TolA is a protein of Gammaproteobacteria that helps maintain the integrity of the cell envelope. Its site for the antibody Fv described here comprised a stretch of β-sheet, a neighbouring helix and the adjoining loops.

Target sequence: MEAERAAEQAGQRRPESVSSSASGADINNYVNTIRATIQRRLDASKYAGQRCSLTLHLSRDGTVQAVDHLTGDDNLCNDALAAIYEIDKFPSPPSDGVYAVFKDATLSLRL

Starting Fv: VH: EVQLVQSGAEVKKPGSSVKVSCKASGYTSGYAYMHWVRQAPGQGLEWIGEISIEYGATKYNQKFKDRATLTVDKSTSTAYMELSSLRSEDTAVYYCARAVGGKNRGIFEVWGQGTLVTVSS VL: DIQMTQSPSSVSASVGDRVTITCKASQSVISFLAWYQQKPGKSPKLLIYKAGTLGSGVPSRFSDSGSGTDFTLTISSLQPEDFATYFCQQSYSLFYTFGGGTKVEIK

Modelled complex:
Amino acid sequence: MEAERAAEQAGQRRPESVSSSASGADINNYVNTIRATIQRRLDASKYAGQRCSLTLHLSRDGTVQAVDHLTGDDNLCNDALAAIYEIDKFPSPPSDGVYAVFKDATLSLRL
Amino acid sequence: EVQLVQSGAEVKKPGSSVKVSCKASGYTSGYAYMHWVRQAPGQGLEWIGEISIEYGATKYNQKFKDRATLTVDKSTSTAYMELSSLRSEDTAVYYCARAVGGKNRGIFEVWGQGTLVTVSS
Amino acid sequence: DIQMTQSPSSVSASVGDRVTITCKASQSVISFLAWYQQKPGKSPKLLIYKAGTLGSGVPSRFSDSGSGTDFTLTISSLQPEDFATYFCQQSYSLFYTFGGGTKVEIK
């Protein structure tokens, strides 16, 4: 219940009615994995207070297909994009259900 | 193998608009970006903008943001660049160029033959 | 915007000469740099991208070096078909910019 509420609040940018059971928690875990993978390649001290929102399009195996709708601070957005391209392949979505919801999800990076 | 074929040359009056087409033929793979680049006579290359072919998302050079419109018709594999409020300094060859998505997004692997747009009174 | 400055603006060389073209970025583009060849009346053609990856059908006499802000295109042994204008282009920023070009003339 708290996770579903938090997912709905966090999903204001990409709302979908919460009807998926365990998939909601799995989606959040996967999003956090993606964010952490990107953030490990960034020096947080360079971007204090900066933000970048983007839409990350992955294939089912986690390969980067596109990164669209970047908005925010140019320095962070350019370096985040460079990091995403150097990663090239993220951990695979753990299920088809997670993939179906995540594949067009917006990510927010704040350091 | 992808080939890009652009619409023919155009002569336009100042203040009018032009819409250049770019048809992709041959086998196209996955997710890609279409870019538009122009070259005034005797000058270098200037990027106008890009469009994600699958998702329709656009990004423009700020110089053109208020006059250029990029679109894609996926059913015909055709990209379009419309430039409004034409001036004489918009006289140039306009190219479409295709990039594969992901890490090669900004790498213009395939170019159209170019479309000369002449703006004169 | 990331400004790309090429030098020289032109060079005259003989067949067989080594030709070097430089490209400077106004800020680091890491290794997100590409080189294009444009022959008179033709569209540009991709030569090299991302630190030495040759474009399709590009001869091995073309090579590049550099990272950060300073980049070099080298033609190890100039051939008559290499008469063209060469452009660098950064792809680090989503606001792609080109160098001003270098015209290579065969003596």

All structures and changes in binding came from computation, and none was measured in the laboratory. Binder residues carry the prefix H: (heavy chain) or L: (light chain) and are numbered sequentially along each chain; target residues have no prefix.

In the starting model, the heavy chain lay along the strand from Gln65 to Asp68, engaging it through H:Tyr31, H:Tyr33, H:Tyr55, H:Ala57 and H:Gly102. H:Arg105 spanned strand and helix, while H:Lys103 formed a salt bridge with Asp88. The light chain met the helix through L:Phe32, L:Tyr92 and L:Leu94. Each mutant was compared with the parent sequence, meaning the best design at that point.

The complex formed by the target and the binder bearing H:Y55F was predicted to be looser than with the parent sequence. H:Tyr55, in CDR-H2, had rested against His57 and Ala66, whereas the mutant could not be placed with confidence. Phenylalanine lacks only the hydroxyl, which had made no hydrogen bond to the target in the starting model, so these contacts did not explain the loss.

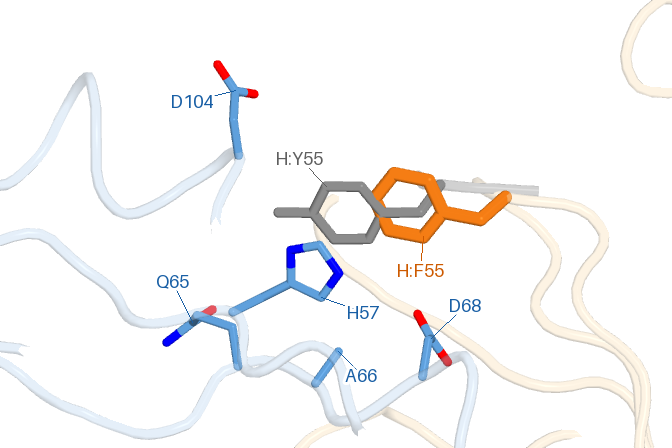
H:Y55F near His57, Gln65, Ala66 and Asp68, with the old side chain in gray, the new one in orange and target residues in blue. These views use one predicted model apiece and draw its polar contacts as dashes; the discussion ignores those that don't recur across predictions.

For the H:R105I mutant, the modelled interface bound worse. In CDR-H3, H:Arg105 had hydrogen-bonded to the backbone of Val67 while lying against Tyr85. No reliable binding geometry emerged with isoleucine, probably because a short hydrocarbon has neither the reach nor the donor groups to link strand and helix.

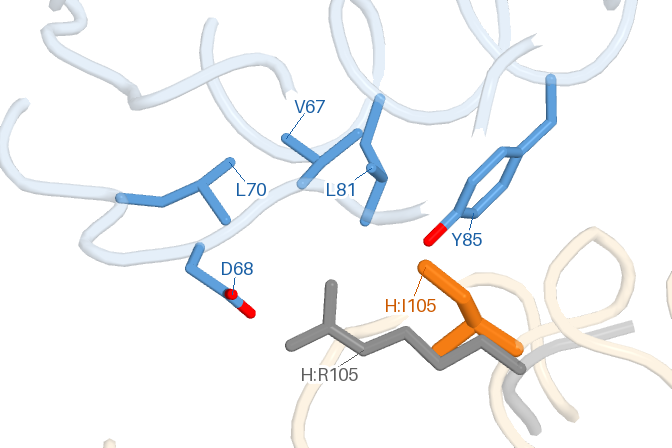
H:R105I laid onto the parent's pose, with Val67, Asp68, Leu70, Leu81 and Tyr85.

The H:Y33G mutant's predicted engagement with the target faded. H:Tyr33, in CDR-H1, had covered Ala66 and formed hydrogen bonds with Asp68 and the Val67 backbone. Glycine left the binder's position uncertain, as might be expected when an anchoring side chain is removed and its loop becomes more flexible.

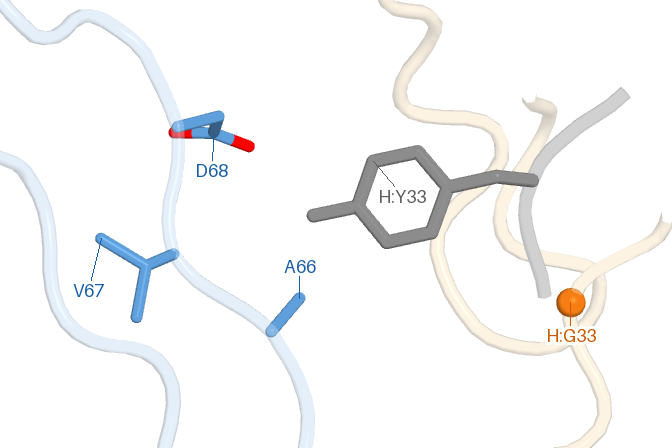
H:Y33G beside Ala66, Val67 and Asp68.

For the L:S93I mutant, the computed strength of binding shrank. L:Ser93, in CDR-L3, had only grazed Asn78, yet the mutant had no dependable placement on the target. So faint a contact could hardly account for this; the larger, β-branched side chain may have disturbed the loop carrying L:Tyr92 and L:Leu94.

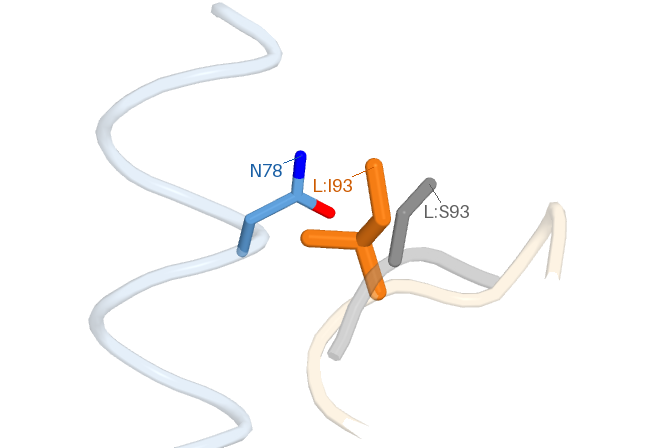
L:S93I beside Asn78.

The calculations indicated that H:Y33K disfavored complex formation. The tyrosine's contacts with Ala66, Val67 and Asp68 gave way to a poorly defined complex. Lysine could in principle pair with Asp68, but a charge on a flexible chain was apparently no substitute for a hydroxyl held in place by a rigid ring.

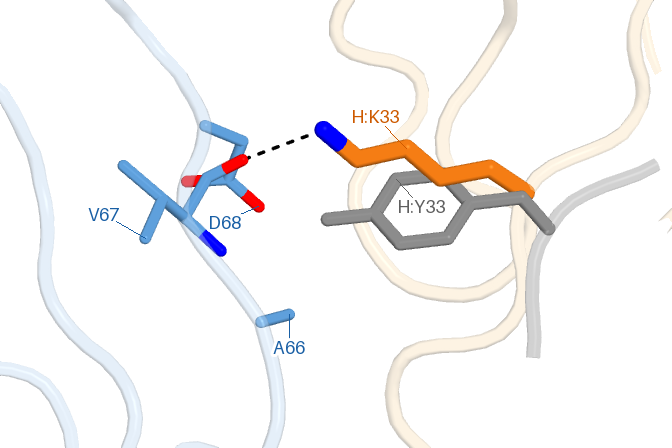
H:Y33K with Ala66, Val67 and Asp68.

With H:G102V, the Fv was predicted to rank far above the parent sequence as a binder, and the edit was carried forward. The glycine, in CDR-H3, had made a backbone-to-backbone hydrogen bond with Gln65; valine instead packed against Tyr85. The bond from H:Tyr31 to Gln65 was also lost, as was the packing of L:Tyr92 on Ala82 and L:Leu94 on Leu70. Nonpolar contact with the aromatic ring, perhaps together with a stiffer loop, seemed to outweigh these losses.

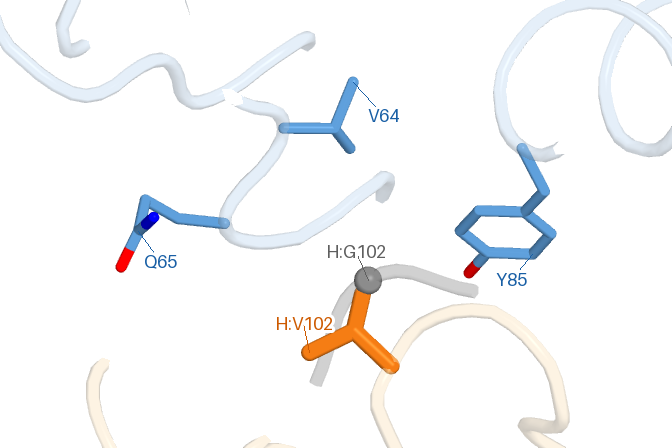
H:G102V among Val64, Gln65 and Tyr85.

The complex bearing L:S93T was predicted to be far looser than that of the new parent sequence. Threonine brushed Asn78 much as serine had, but on the other chain H:Val102 lost its contact with Tyr85. The added methyl group may therefore have acted indirectly, by changing how the Fv sat on the helix.

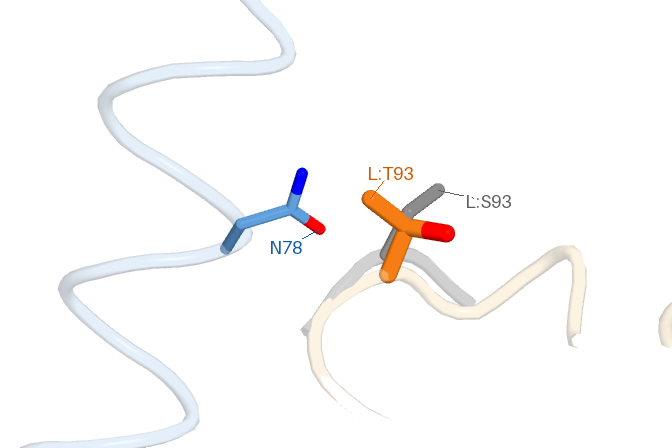
L:S93T next to Asn78.

For the L:S93P mutant, the interface was computed to bind worse. Proline exchanged the glancing contact with Asn78 for packing against Leu81 and Ala82, while L:Tyr92 ceased to pack against Asp79 and L:Leu94 against Leu81. Its constrained backbone plausibly reshaped the loop, gaining local contact at the expense of its neighbours.

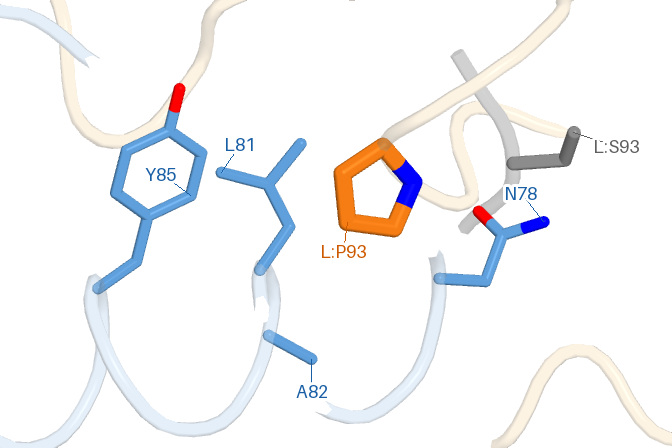
L:S93P with Asn78, Leu81, Ala82 and Tyr85, the parent binder laid onto the mutant's pose.

The L:S93F mutant's engagement with the target weakened in the prediction. Despite its size, phenylalanine only skimmed Asn78, as serine had. The contacts offered no clear cause, although a large nonpolar ring has little to contribute unless it finds a surface to cover.

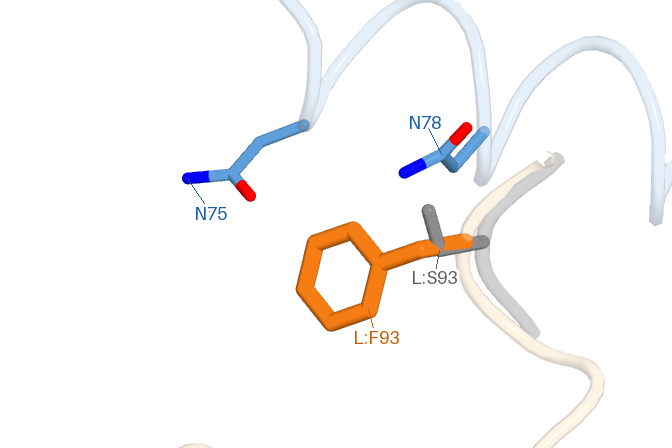
L:S93F near Asn75 and Asn78.

For the H:V102S mutant, the expected strength of binding fell. Where valine had packed against Tyr85, serine made only marginal contact with Val64, Tyr85 and Asp88. Since both glycine and serine ranked below valine, the position appeared to favor some nonpolar bulk, and merely having a side chain was not enough to match it.

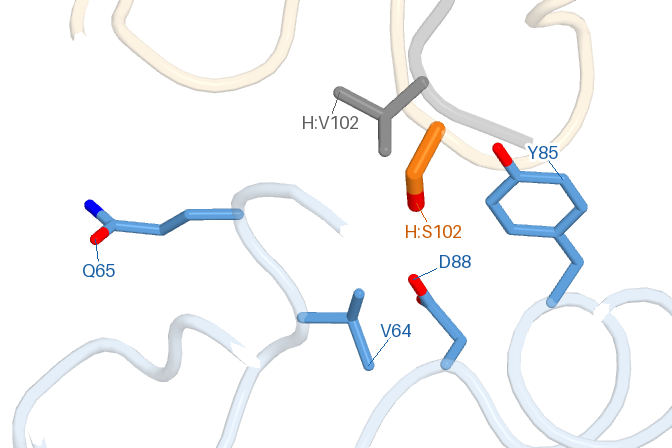
H:V102S among Val64, Gln65, Tyr85 and Asp88.

The calculations indicated that L:I30R favored complex formation, and this edit joined H:G102V in the parent sequence. L:Ile30, in CDR-L1, had scarcely reached Asp79, whereas arginine formed salt bridges with Asp79 and Glu86. These carboxylates lie about two turns apart on one face of the helix, an arrangement that probably suited a long, positively charged side chain.

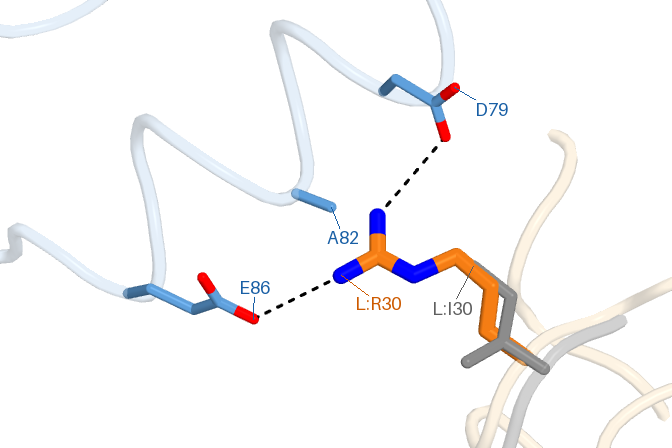
L:I30R with Asp79, Ala82 and Glu86.

With H:Y55T, the Fv was predicted to rank far below the parent sequence as a binder. By this stage H:Tyr55 hydrogen-bonded to Gln65 as well as resting on His57 and Ala66; threonine kept no consistent contact with the target. H:Ala57 also came away from Asp68, and H:Arg105 lost a hydrogen bond to Tyr85. Although H:Tyr31 gained packing against Ala66, threonine seemed too short to hold this loop against the sheet.

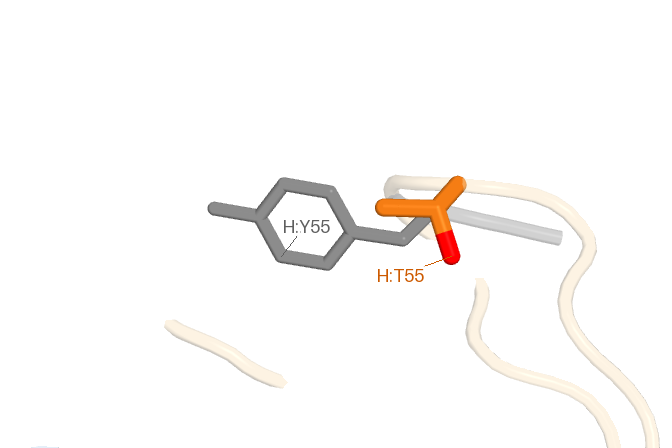
H:Y55T, with the parent binder laid onto the mutant's pose and no target residue close enough to be drawn.

The complex formed with the binder bearing H:G30T was predicted to be tighter, and the edit was retained. Neither glycine nor threonine at this CDR-H1 position made lasting contact with the target, so direct interactions did not explain the gain. One possibility is that threonine restricted the backbone and steadied the loop presenting H:Tyr31 and H:Tyr33.

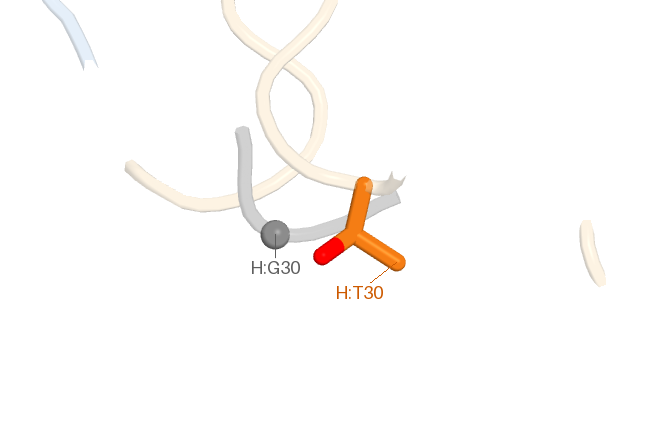
H:G30T, with no target residue near enough to be shown.

For the H:K103W mutant, the modelled interface bound far worse. In the parent sequence, H:Lys103 of CDR-H3 lay against Asp88; with tryptophan, no trustworthy arrangement of the complex was found. A bulky, neutral indole was presumably a poor replacement for a flexible cation beside an acidic residue.

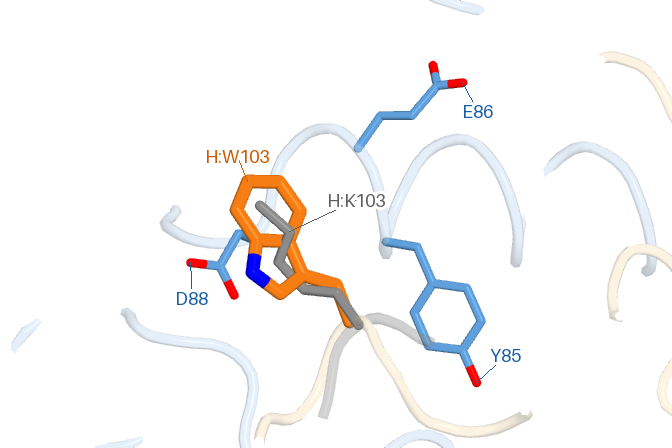
H:K103W near Tyr85, Glu86 and Asp88.

The H:Y55S mutant's computed engagement with the target faded sharply. Tyrosine had packed against His57, Gln65 and Ala66 and hydrogen-bonded to Gln65, while serine merely grazed Asp68. H:Tyr31 traded its own bond to Gln65 for packing on His57 and Ala66, and L:Arg30 regained a salt bridge to Glu86 that had lapsed in the parent. These gains did not compensate. Taken with phenylalanine and threonine, serine suggested that neither a ring nor a hydroxyl alone sufficed here.

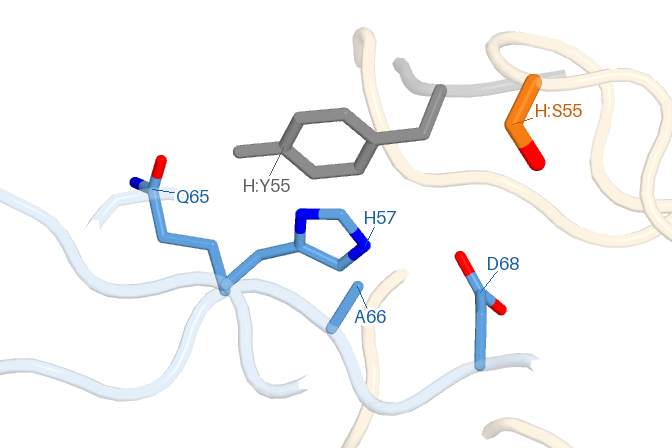
H:Y55S with His57, Gln65, Ala66 and Asp68.

For the H:Y33F mutant, the predicted strength of binding dropped steeply. Tyrosine had hydrogen-bonded to Asp68 and the Val67 backbone, but phenylalanine only brushed Val67. H:Tyr31 and H:Tyr55 also lost their bonds to Gln65, and L:Tyr92 its packing on Asp79, although L:Arg30 reached Glu86 and L:Leu94 met Leu70. Because the edit removed only the hydroxyl, that group probably helped align the heavy chain along the strand.

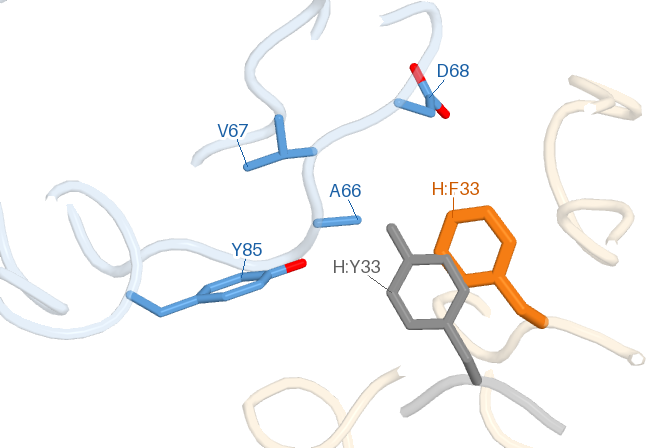
H:Y33F with Ala66, Val67, Asp68 and Tyr85.

The best design overall was H:G30T+H:G102V+L:I30R, which had a confidently modelled interface and was predicted to bind far better than the starting Fv.

Final Fv: VH: EVQLVQSGAEVKKPGSSVKVSCKASGYTSTYAYMHWVRQAPGQGLEWIGEISIEYGATKYNQKFKDRATLTVDKSTSTAYMELSSLRSEDTAVYYCARAVGVKNRGIFEVWGQGTLVTVSS VL: DIQMTQSPSSVSASVGDRVTITCKASQSVRSFLAWYQQKPGKSPKLLIYKAGTLGSGVPSRFSDSGSGTDFTLTISSLQPEDFATYFCQQSYSLFYTFGGGTKVEIK

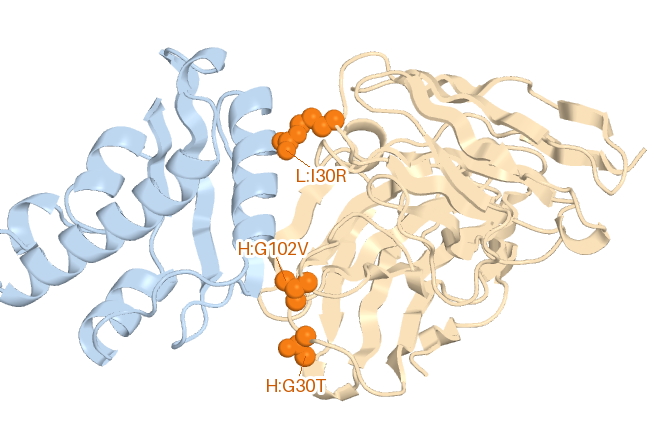
The whole final complex, with the target in pale blue, the binder in pale orange and the side chains that differ from the start as orange spheres.

Along the target's sheet, the predictions favored tyrosines, which combine reach with hydrogen bonding: H:Tyr33 for Val67 and Asp68, and H:Tyr55 for His57, Gln65 and Ala66. Around the helix they favored long cationic side chains, with H:Arg105 linking Val67 to Tyr85, H:Lys103 beside Asp88 and L:Arg30 paired with Asp79. The remaining contacts, untested by any edit, came from H:Tyr31 at Gln65, H:Ala57 at Asp68, L:Phe32 at Ala82, L:Tyr92 at Asn78 and Asp79, and L:Leu94 at Leu81.

Within the loops, the predictions preferred H:Val102 and H:Thr30 to glycine. Neither was among the principal contacts of the final model, so their value may have lain partly in loop shape. The calculations argued against removing the hydroxyl or ring of H:Tyr33 or H:Tyr55, against hydrophobic replacements for H:Lys103 or H:Arg105, and against enlarging L:Ser93, where serine outranked every substitute tried despite hardly meeting the target.